Mutating a minibinder against an Oligoflexus response regulator

The target was a response regulator from Oligoflexus, possibly a single domain of it: MKRVLLIDDDPVFTSIATQACRDYGFEIESVPSLTQFKLQSLDGYDAFMVDYDLEDGTGDQVLEFLTENKIDRPVAMISATNHVEDADSTVILHPYTFVSKWQDTESFFQELQKVL

The starting binder had 64 residues: MRRKEELEKIYEIYQERVEERFDEIFKLFDDFDDGDSDEEEKLLKIYKRLKVTLAWFLFFLKNQ

Predicted complex (target, then binder):
């Protein structure tokens, strides 16, 4: 069972993902914002799921914080769109894989199993 | 009973999220004539977020 911290401000998505994830080998805990993420103890998590669009920041700022705290764990950057990282923002502070939220839940978690 | 309580809880969360998104849409339209440059992009973003929220809610209902 992998413990995952999810940073996402959609309470419907987070509630449902948290209930469904155990069938795919994940145990998800969530925080709704960049601010709350920065208050977490990060040592207990095996991986991170990061929403790119946060109300108080972006997923890039989560990546920056992980690098600053020397967290070497896989990250899935999740998004409602097929947004690809812009070339001008190629300074990658922490590696990640895009996983779209715009797909059925089974496909979403099967993709997560491959990258986390 | 516990399934009924979970369904009602998530349904309430869904309703609140939808209301928040509609309030955002109405605020965009209250900016009379001011939003023709980037309002379409903001509306599209709200729409895409609503689509994801609905798809996950429908998945939840299907698995009850």
């Amino acid at each position: 069972m992998k413990r995952v911290l999810l940073i996402d401000d959609d309470p419907v998505f987070t509630s449902i993902a948290t209930q469904a994830c155990r069938d795919y080998g994940f145990e998800i805990e969530s925080v709704p914002s960049l601010t709350q993420f920065k208050l977490q103890s990060l040592d207990g998590y095996d991986a991170f799921m990061v929403d790119y669009d946060l109300e108080d920041g972006t997923g890039d700022q989560v990546l920056e914080f992980l690098t600053e705290n020397k967290i070497d764990r896989p990250v899935a950057m999740i998004s409602a769109t097929n947004h690809v990282e812009d070339a001008d923002s190629t300074v990658i502070l922490h590696p990640y894989t895009f996983v779209s939220k715009w797909q059925d839940t089974e496909s979403f978690f099967q993709e997560l199993q491959k990258v986390l | 009973m516990r399934r009924k309580e979970e369904l009602e809880k998530i349904y309430e969360i869904y309703q609140e999220r939808v209301e928040e998104r509609f309030d955002e849409i109405f605020k965009l339209f209250d900016d009379f004539d001011d939003g023709d440059s980037d309002e379409e992009e903001k509306l599209l973003k709200i729409y895409k977020r609503l689509k994801v929220t609905l798809a996950w809610f429908l998945f939840f209902l299907k698995n009850q």

All structures and effects on binding described here came from computer predictions, not from experiments.

Candidate 1 put A55Q+W56F+F59W into the binder's second helix. The old residues had no reliable contacts, since the starting design could not be placed confidently on the target. The mutations were predicted to improve binding, and this became the reference, the best design so far and the base for further mutations. Q55 hydrogen-bonded to the target's T105 and Q103 backbone. F56 packed against target F13, K101, T105, F108 and F109, and W59 against I16, A20, T105 and F109. Aromatic rings probably suited this largely hydrophobic patch, with glutamine securing its polar edge.

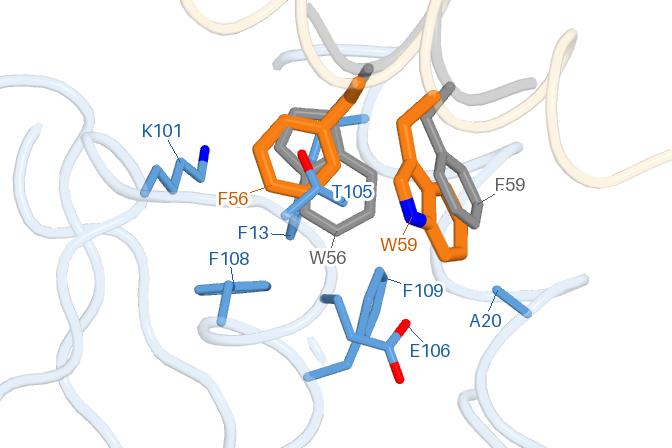
W56F and F59W near target F13, T105, F108 and F109, with old side chains gray, new ones orange and target residues blue. Only one of the repeated predictions is pictured each time, with dashes for its possible hydrogen bonds; only those that persist from model to model count as bonds in the text.

Candidate 2 made I13L+R17T+E24K in the first helix. I13 had rested on target P11 and V12, R17 had lain against D10 and P11 with a salt bridge to D9, and E24 had no steady partner. Predicted binding improved, so all three were kept. L13 stayed on P11, T17 only grazed the target, and K24 formed a salt bridge with target E55. Reversing a charge beside this acidic surface may have outweighed the lost arginine bridge.

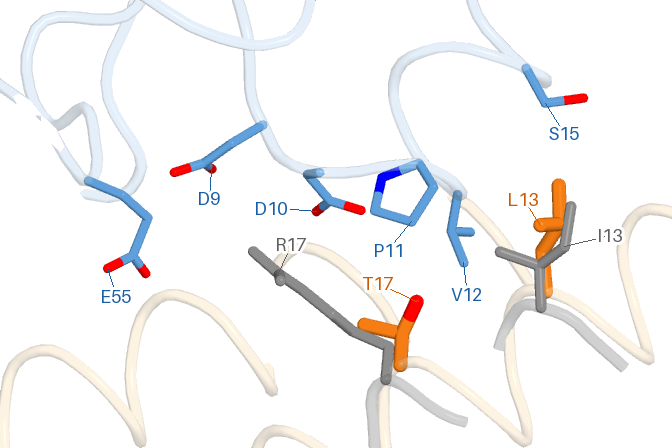
R17T and I13L beside target D9, D10, P11 and V12.

In candidate 3, R21P+F57S+F60M replaced an arginine paired with target D10, a phenylalanine brushing V12 and I16, and another lying on I16 and Q19. The model predicted severely impaired binding and found no reliable arrangement for the complex. Proline tends to disrupt helices, and removing both rings may also have cost hydrophobic packing.

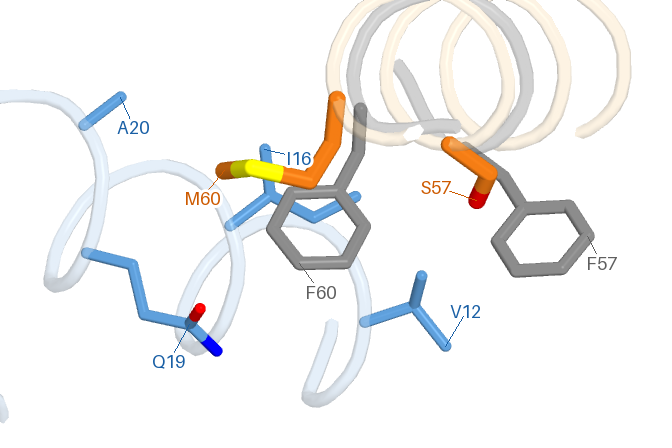
F60M and F57S near target V12, I16 and Q19.

Candidate 4 carried E6R+R49K. E6 had skimmed target Q19, while R49 had a salt bridge to D9. Predicted binding was essentially unchanged, and the reference stayed. R6 remained peripheral, and K49 kept the bridge while adding a hydrogen bond to the target's D53 backbone. Either positive side chain seemed acceptable at 49.

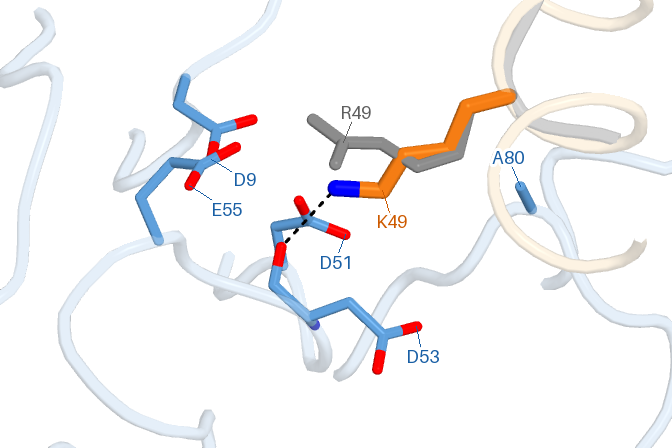
R49K among target D9, D51 and D53.

Candidate 5 tried L13G+K45E+F56L. L13 had sat on target P11, K45 had paired with D53, and F56 had filled the patch around F13, I16, F108 and F109. The combination was predicted to impair binding sharply, and no dependable complex emerged. Each mutation was suspect: glycine removes packing and loosens helices, glutamate should repel D53, and leucine covers less surface than phenylalanine.

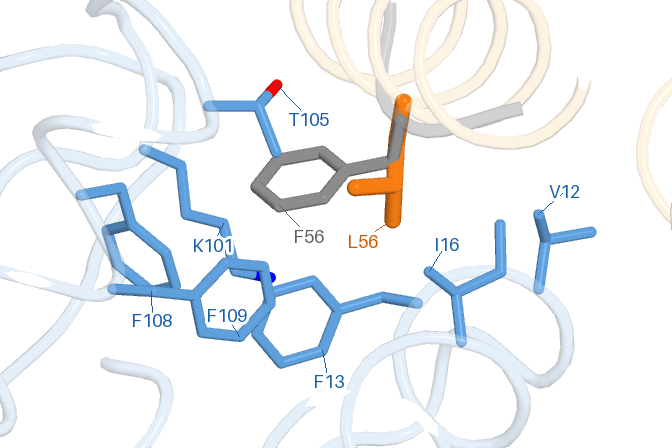
F56L facing target F13, I16, F108 and F109.

With I10M+R21Y, candidate 6 changed an isoleucine touching target I16 and the arginine bridged to D10. Binding was predicted to improve, making this the new reference. M10 reached target S15 as well as I16, perhaps because its longer, flexible chain fitted better along that helix. Y21 hardly met D10, so the salt bridge was evidently dispensable, as was F56's contact with target K101, which also disappeared.

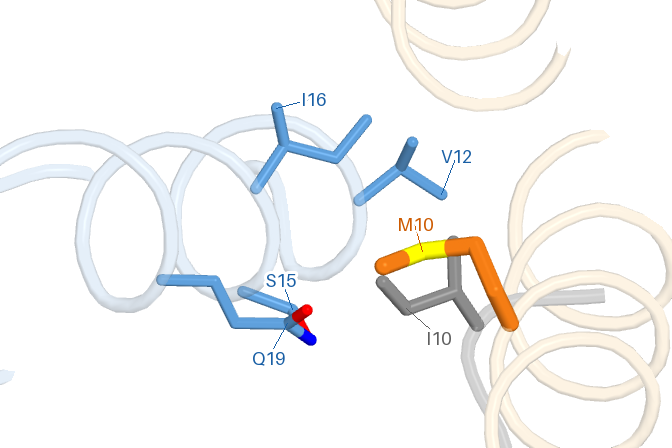
I10M alongside target S15 and I16.

Candidate 7 introduced Y14F+F60Q where Y14 had grazed target V12 and F60 had leaned on I16. The pair was predicted to impair binding and was dropped. Yet F14 packed on V12, and Q60 kept I16 while hydrogen-bonding to target Q19. These contacts did not explain the setback, although glutamine offers I16 less hydrophobic surface than a ring does.

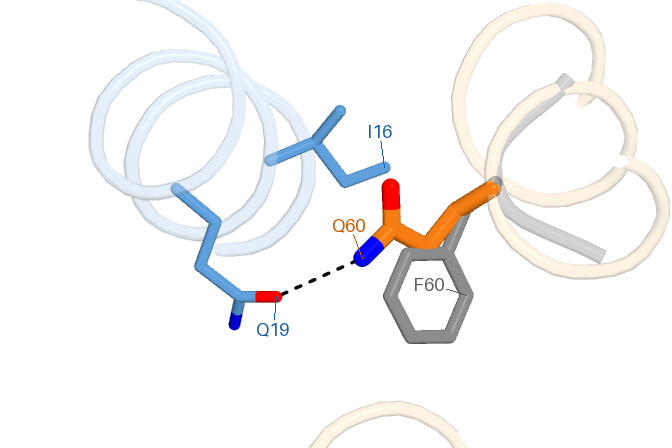
F60Q next to target I16 and Q19.

Candidate 8 combined E6A+F57W+W59H. E6 had no lasting contact, F57 was at the fringe of target V12 and I16, and W59 spanned I16, A20, T105 and F109. Predicted binding was heavily impaired, with the binder's position left uncertain. The smaller, more polar histidine probably covered tryptophan's site poorly, though extra bulk at 57 could also have interfered.

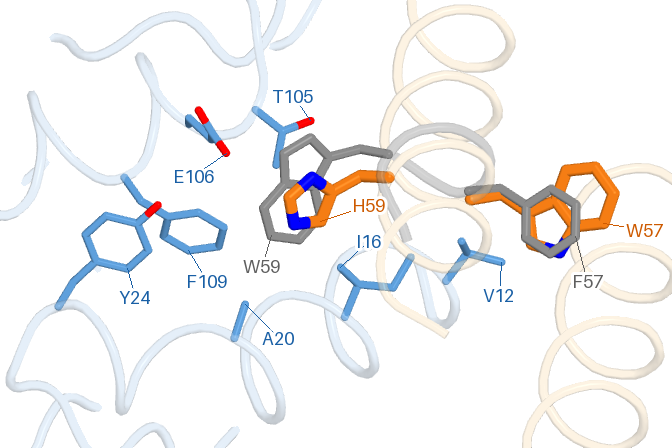
W59H and F57W near target V12, I16, A20 and F109.

Candidate 9 was E6K+R49K, again changing the unengaged E6 and the arginine paired with target D9. It was predicted to improve binding and took over as the reference. K6 just reached target Q19, while K49 formed salt bridges with D9 and D51 and a hydrogen bond to the D53 backbone. Lysine may have fitted this acidic cluster well. However, R49K had also appeared in the neutral candidate 4, so the residue at 6 or the intervening mutations may have mattered.

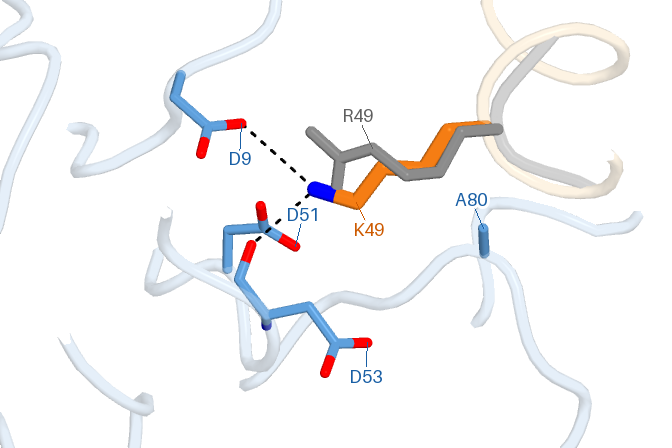
R49K with target D9, D51 and D53.

In candidate 10, K6T+Y21H+W59H altered light contacts with target Q19 and D10, along with the tryptophan lying across I16, A20, T105 and F109. The prediction was for greatly impaired binding. T6 and H21 had no steady partners, H59 retained only T105, and K49 lost target D51. Uncovering the hydrophobic patch was the likeliest cause, consistent with candidate 8.

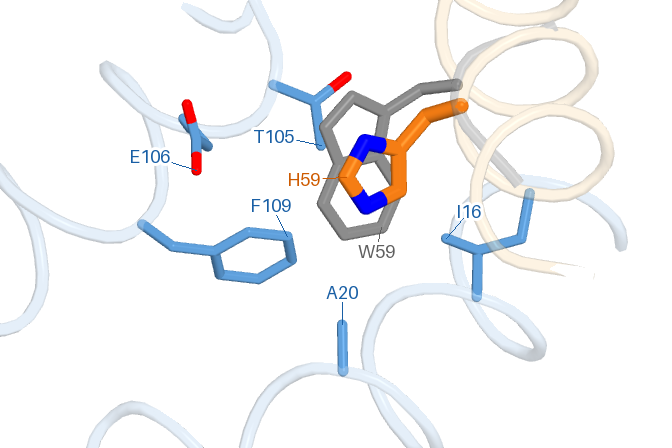
W59H opposite target I16, A20, T105 and F109.

Candidate 11 applied Q55R+F56L+F60L. Q55 had hydrogen-bonded to target T105 and the K101 and Q103 backbone, F56 had occupied the aromatic patch, and F60 had touched I16. These mutations were predicted to impair binding badly, leaving no trustworthy model of the complex. Arginine probably could not reproduce glutamine's bonding geometry, and the leucines offered less packing surface than the rings.

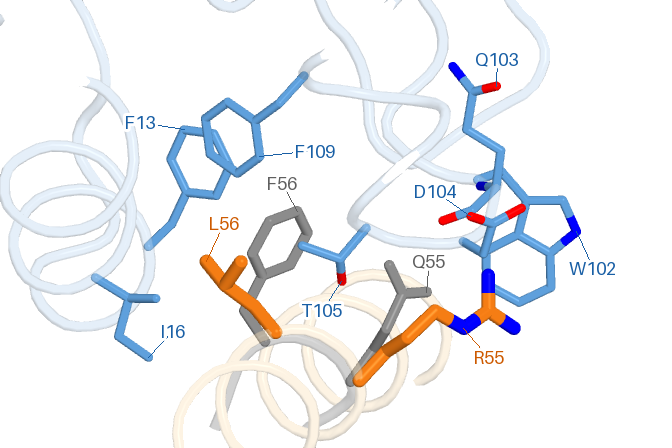
F56L and Q55R near target F13, I16, Q103 and T105.

Candidate 12 used M10W+T17G+Q55L. M10 had lain on target S15 and I16, T17 had by now settled on P11 and V12, and Q55 still held its hydrogen bonds. Binding was predicted to be far weaker, and the binder could not be reliably positioned. Leucine's side chain cannot make those bonds, though a bulky tryptophan or a helix-loosening glycine might equally have been responsible.

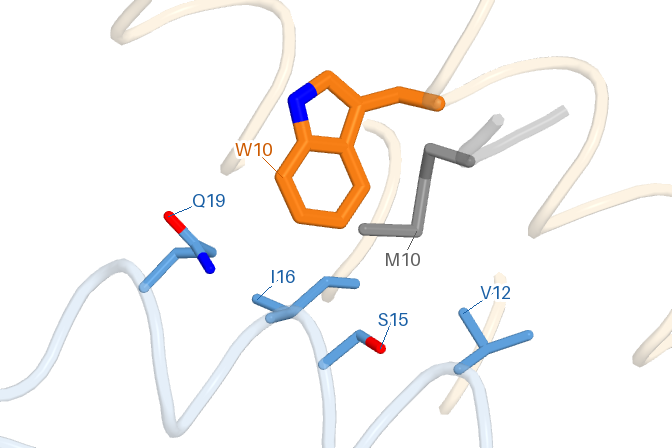
M10W beside target V12, S15 and I16.

For candidate 13, Y21E+F57M replaced residues that only brushed the target, Y21 at D10 and F57 at V12 and I16. The model predicted a large impairment of binding. E21 found no stable partner and M57 remained marginal. Elsewhere, F56 and F60 gained packing, but T17 lost target V12 and K49 lost D51 and the D53 backbone. Glutamate near the acidic D10 may have pushed the binder out of position.

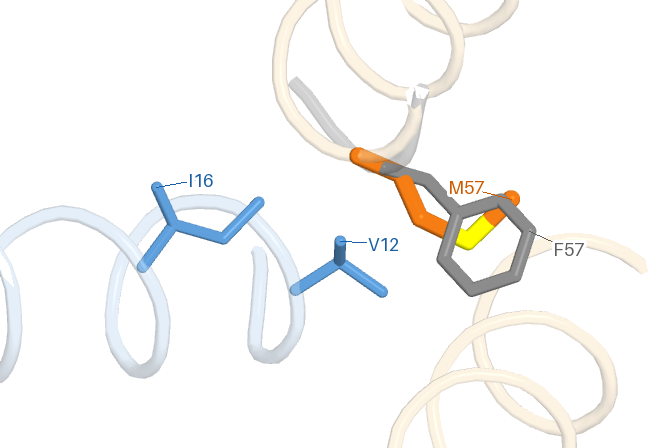
F57M near target V12 and I16.

Candidate 14 brought in T17M+K51Y+F56Y. T17 had contacted target P11 and V12, K51 had lain along W102, and F56 had reached F13, I16, T105, F108 and F109. Predicted binding fell steeply. M17 shifted to D10 and P11, and Y51 stayed on W102, but Y56 no longer reached F108 or F109. K49 also lost its salt bridges. Tyrosine's hydroxyl may have been unwelcome in the hydrophobic site, although its effect was not isolated.

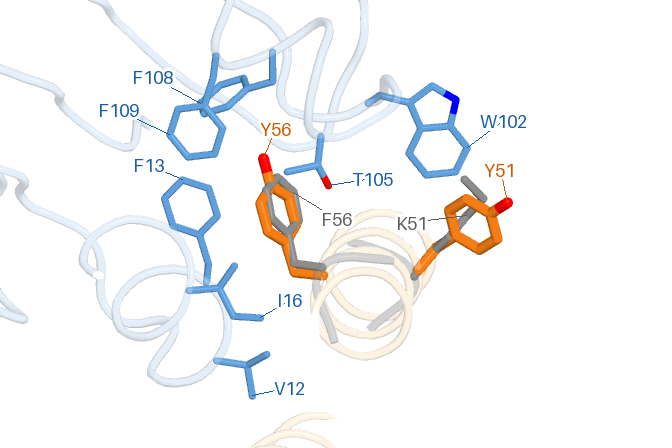
F56Y and K51Y near target F13, W102, F108 and F109.

Candidate 15 made K45R+K48R+T53K. K45 had paired with target D53, K48 had rested on W102, and T53 had hydrogen-bonded to D10 while touching V12. The set was predicted to impair binding drastically, and the complex became uncertain. Extra positive charge was apparently not enough on this acidic target, and a long lysine may not have fitted threonine's space.

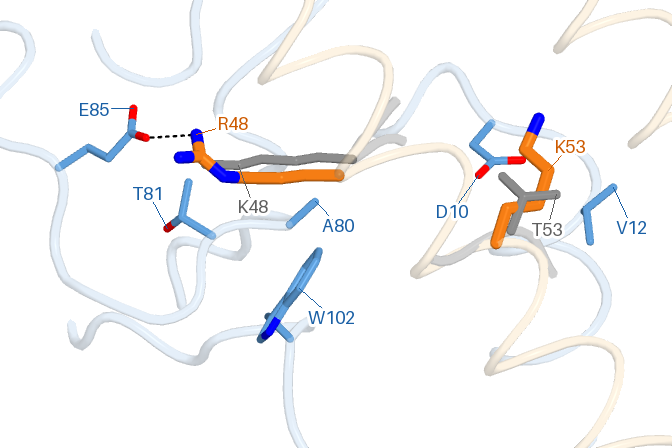
K48R and T53K near target D10, V12, T81 and W102.

Candidate 16 introduced E20N+F60W, where E20 had no steady contact and F60 had packed on target I16. This pair was predicted to improve binding and was kept. N20 stayed unengaged, while W60 held I16 and hydrogen-bonded to Q19. Y21 also gained a hydrogen bond to target D10, and K48 reached T81. Q60 had bonded to Q19 in a poorer candidate, so tryptophan's advantage may have been offering that bond together with a broad ring. Removing the negative charge at 20 could also have helped.

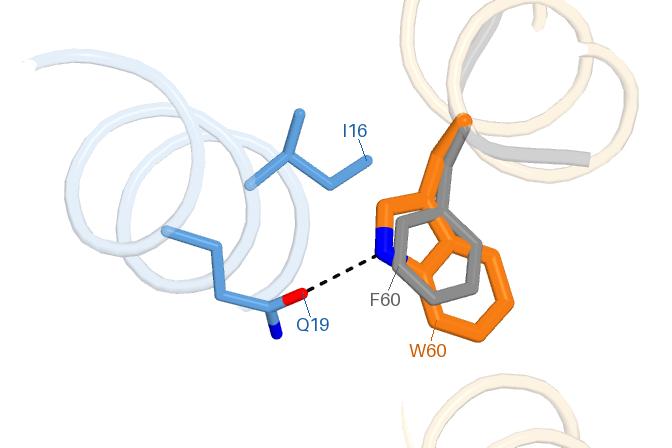
F60W against target I16 and Q19.

Candidate 16 was the best design overall, with a confidently modelled interface and far better predicted binding than the start. Its sequence was: MRRKEKLEKMYELYQETVENYFDKIFKLFDDFDDGDSDEEEKLLKIYKKLKVTLQFFLWWLKNQ

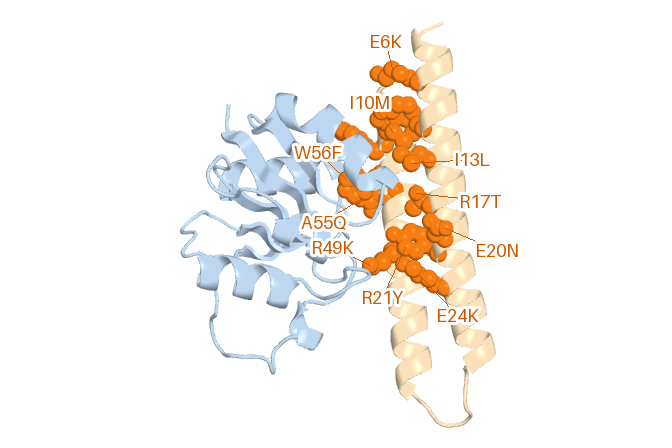
The final complex, with the target pale blue, the binder pale orange and side chains that differ from the start shown as orange spheres.

The predictions favored an aromatic core on the binder's second helix: phenylalanine at 56 against target F13, F108 and F109, tryptophan at 59 over I16 and A20, and tryptophan at 60 between I16 and Q19. Beside it, glutamine at 55 bonded to target T105 and the nearby backbone, while K48, K51 and V52 packed on W102. The binder's M10, L13, Y14 and T17 covered target P11, V12 and I16.

Around the acidic edge, the model preferred hydroxyls at binder 21 and 53 for target D10, and lysines at 24 and 45 for E55 and D53. K49 held the D53 backbone, though its salt bridges were absent from the final model.

Because mutations came in groups, the warnings were tentative. The predictions argued against leucine or tyrosine at 56, histidine at 59, replacing Q55 or T53, acidic residues at 21 or 45, and glycine or proline within the first helix.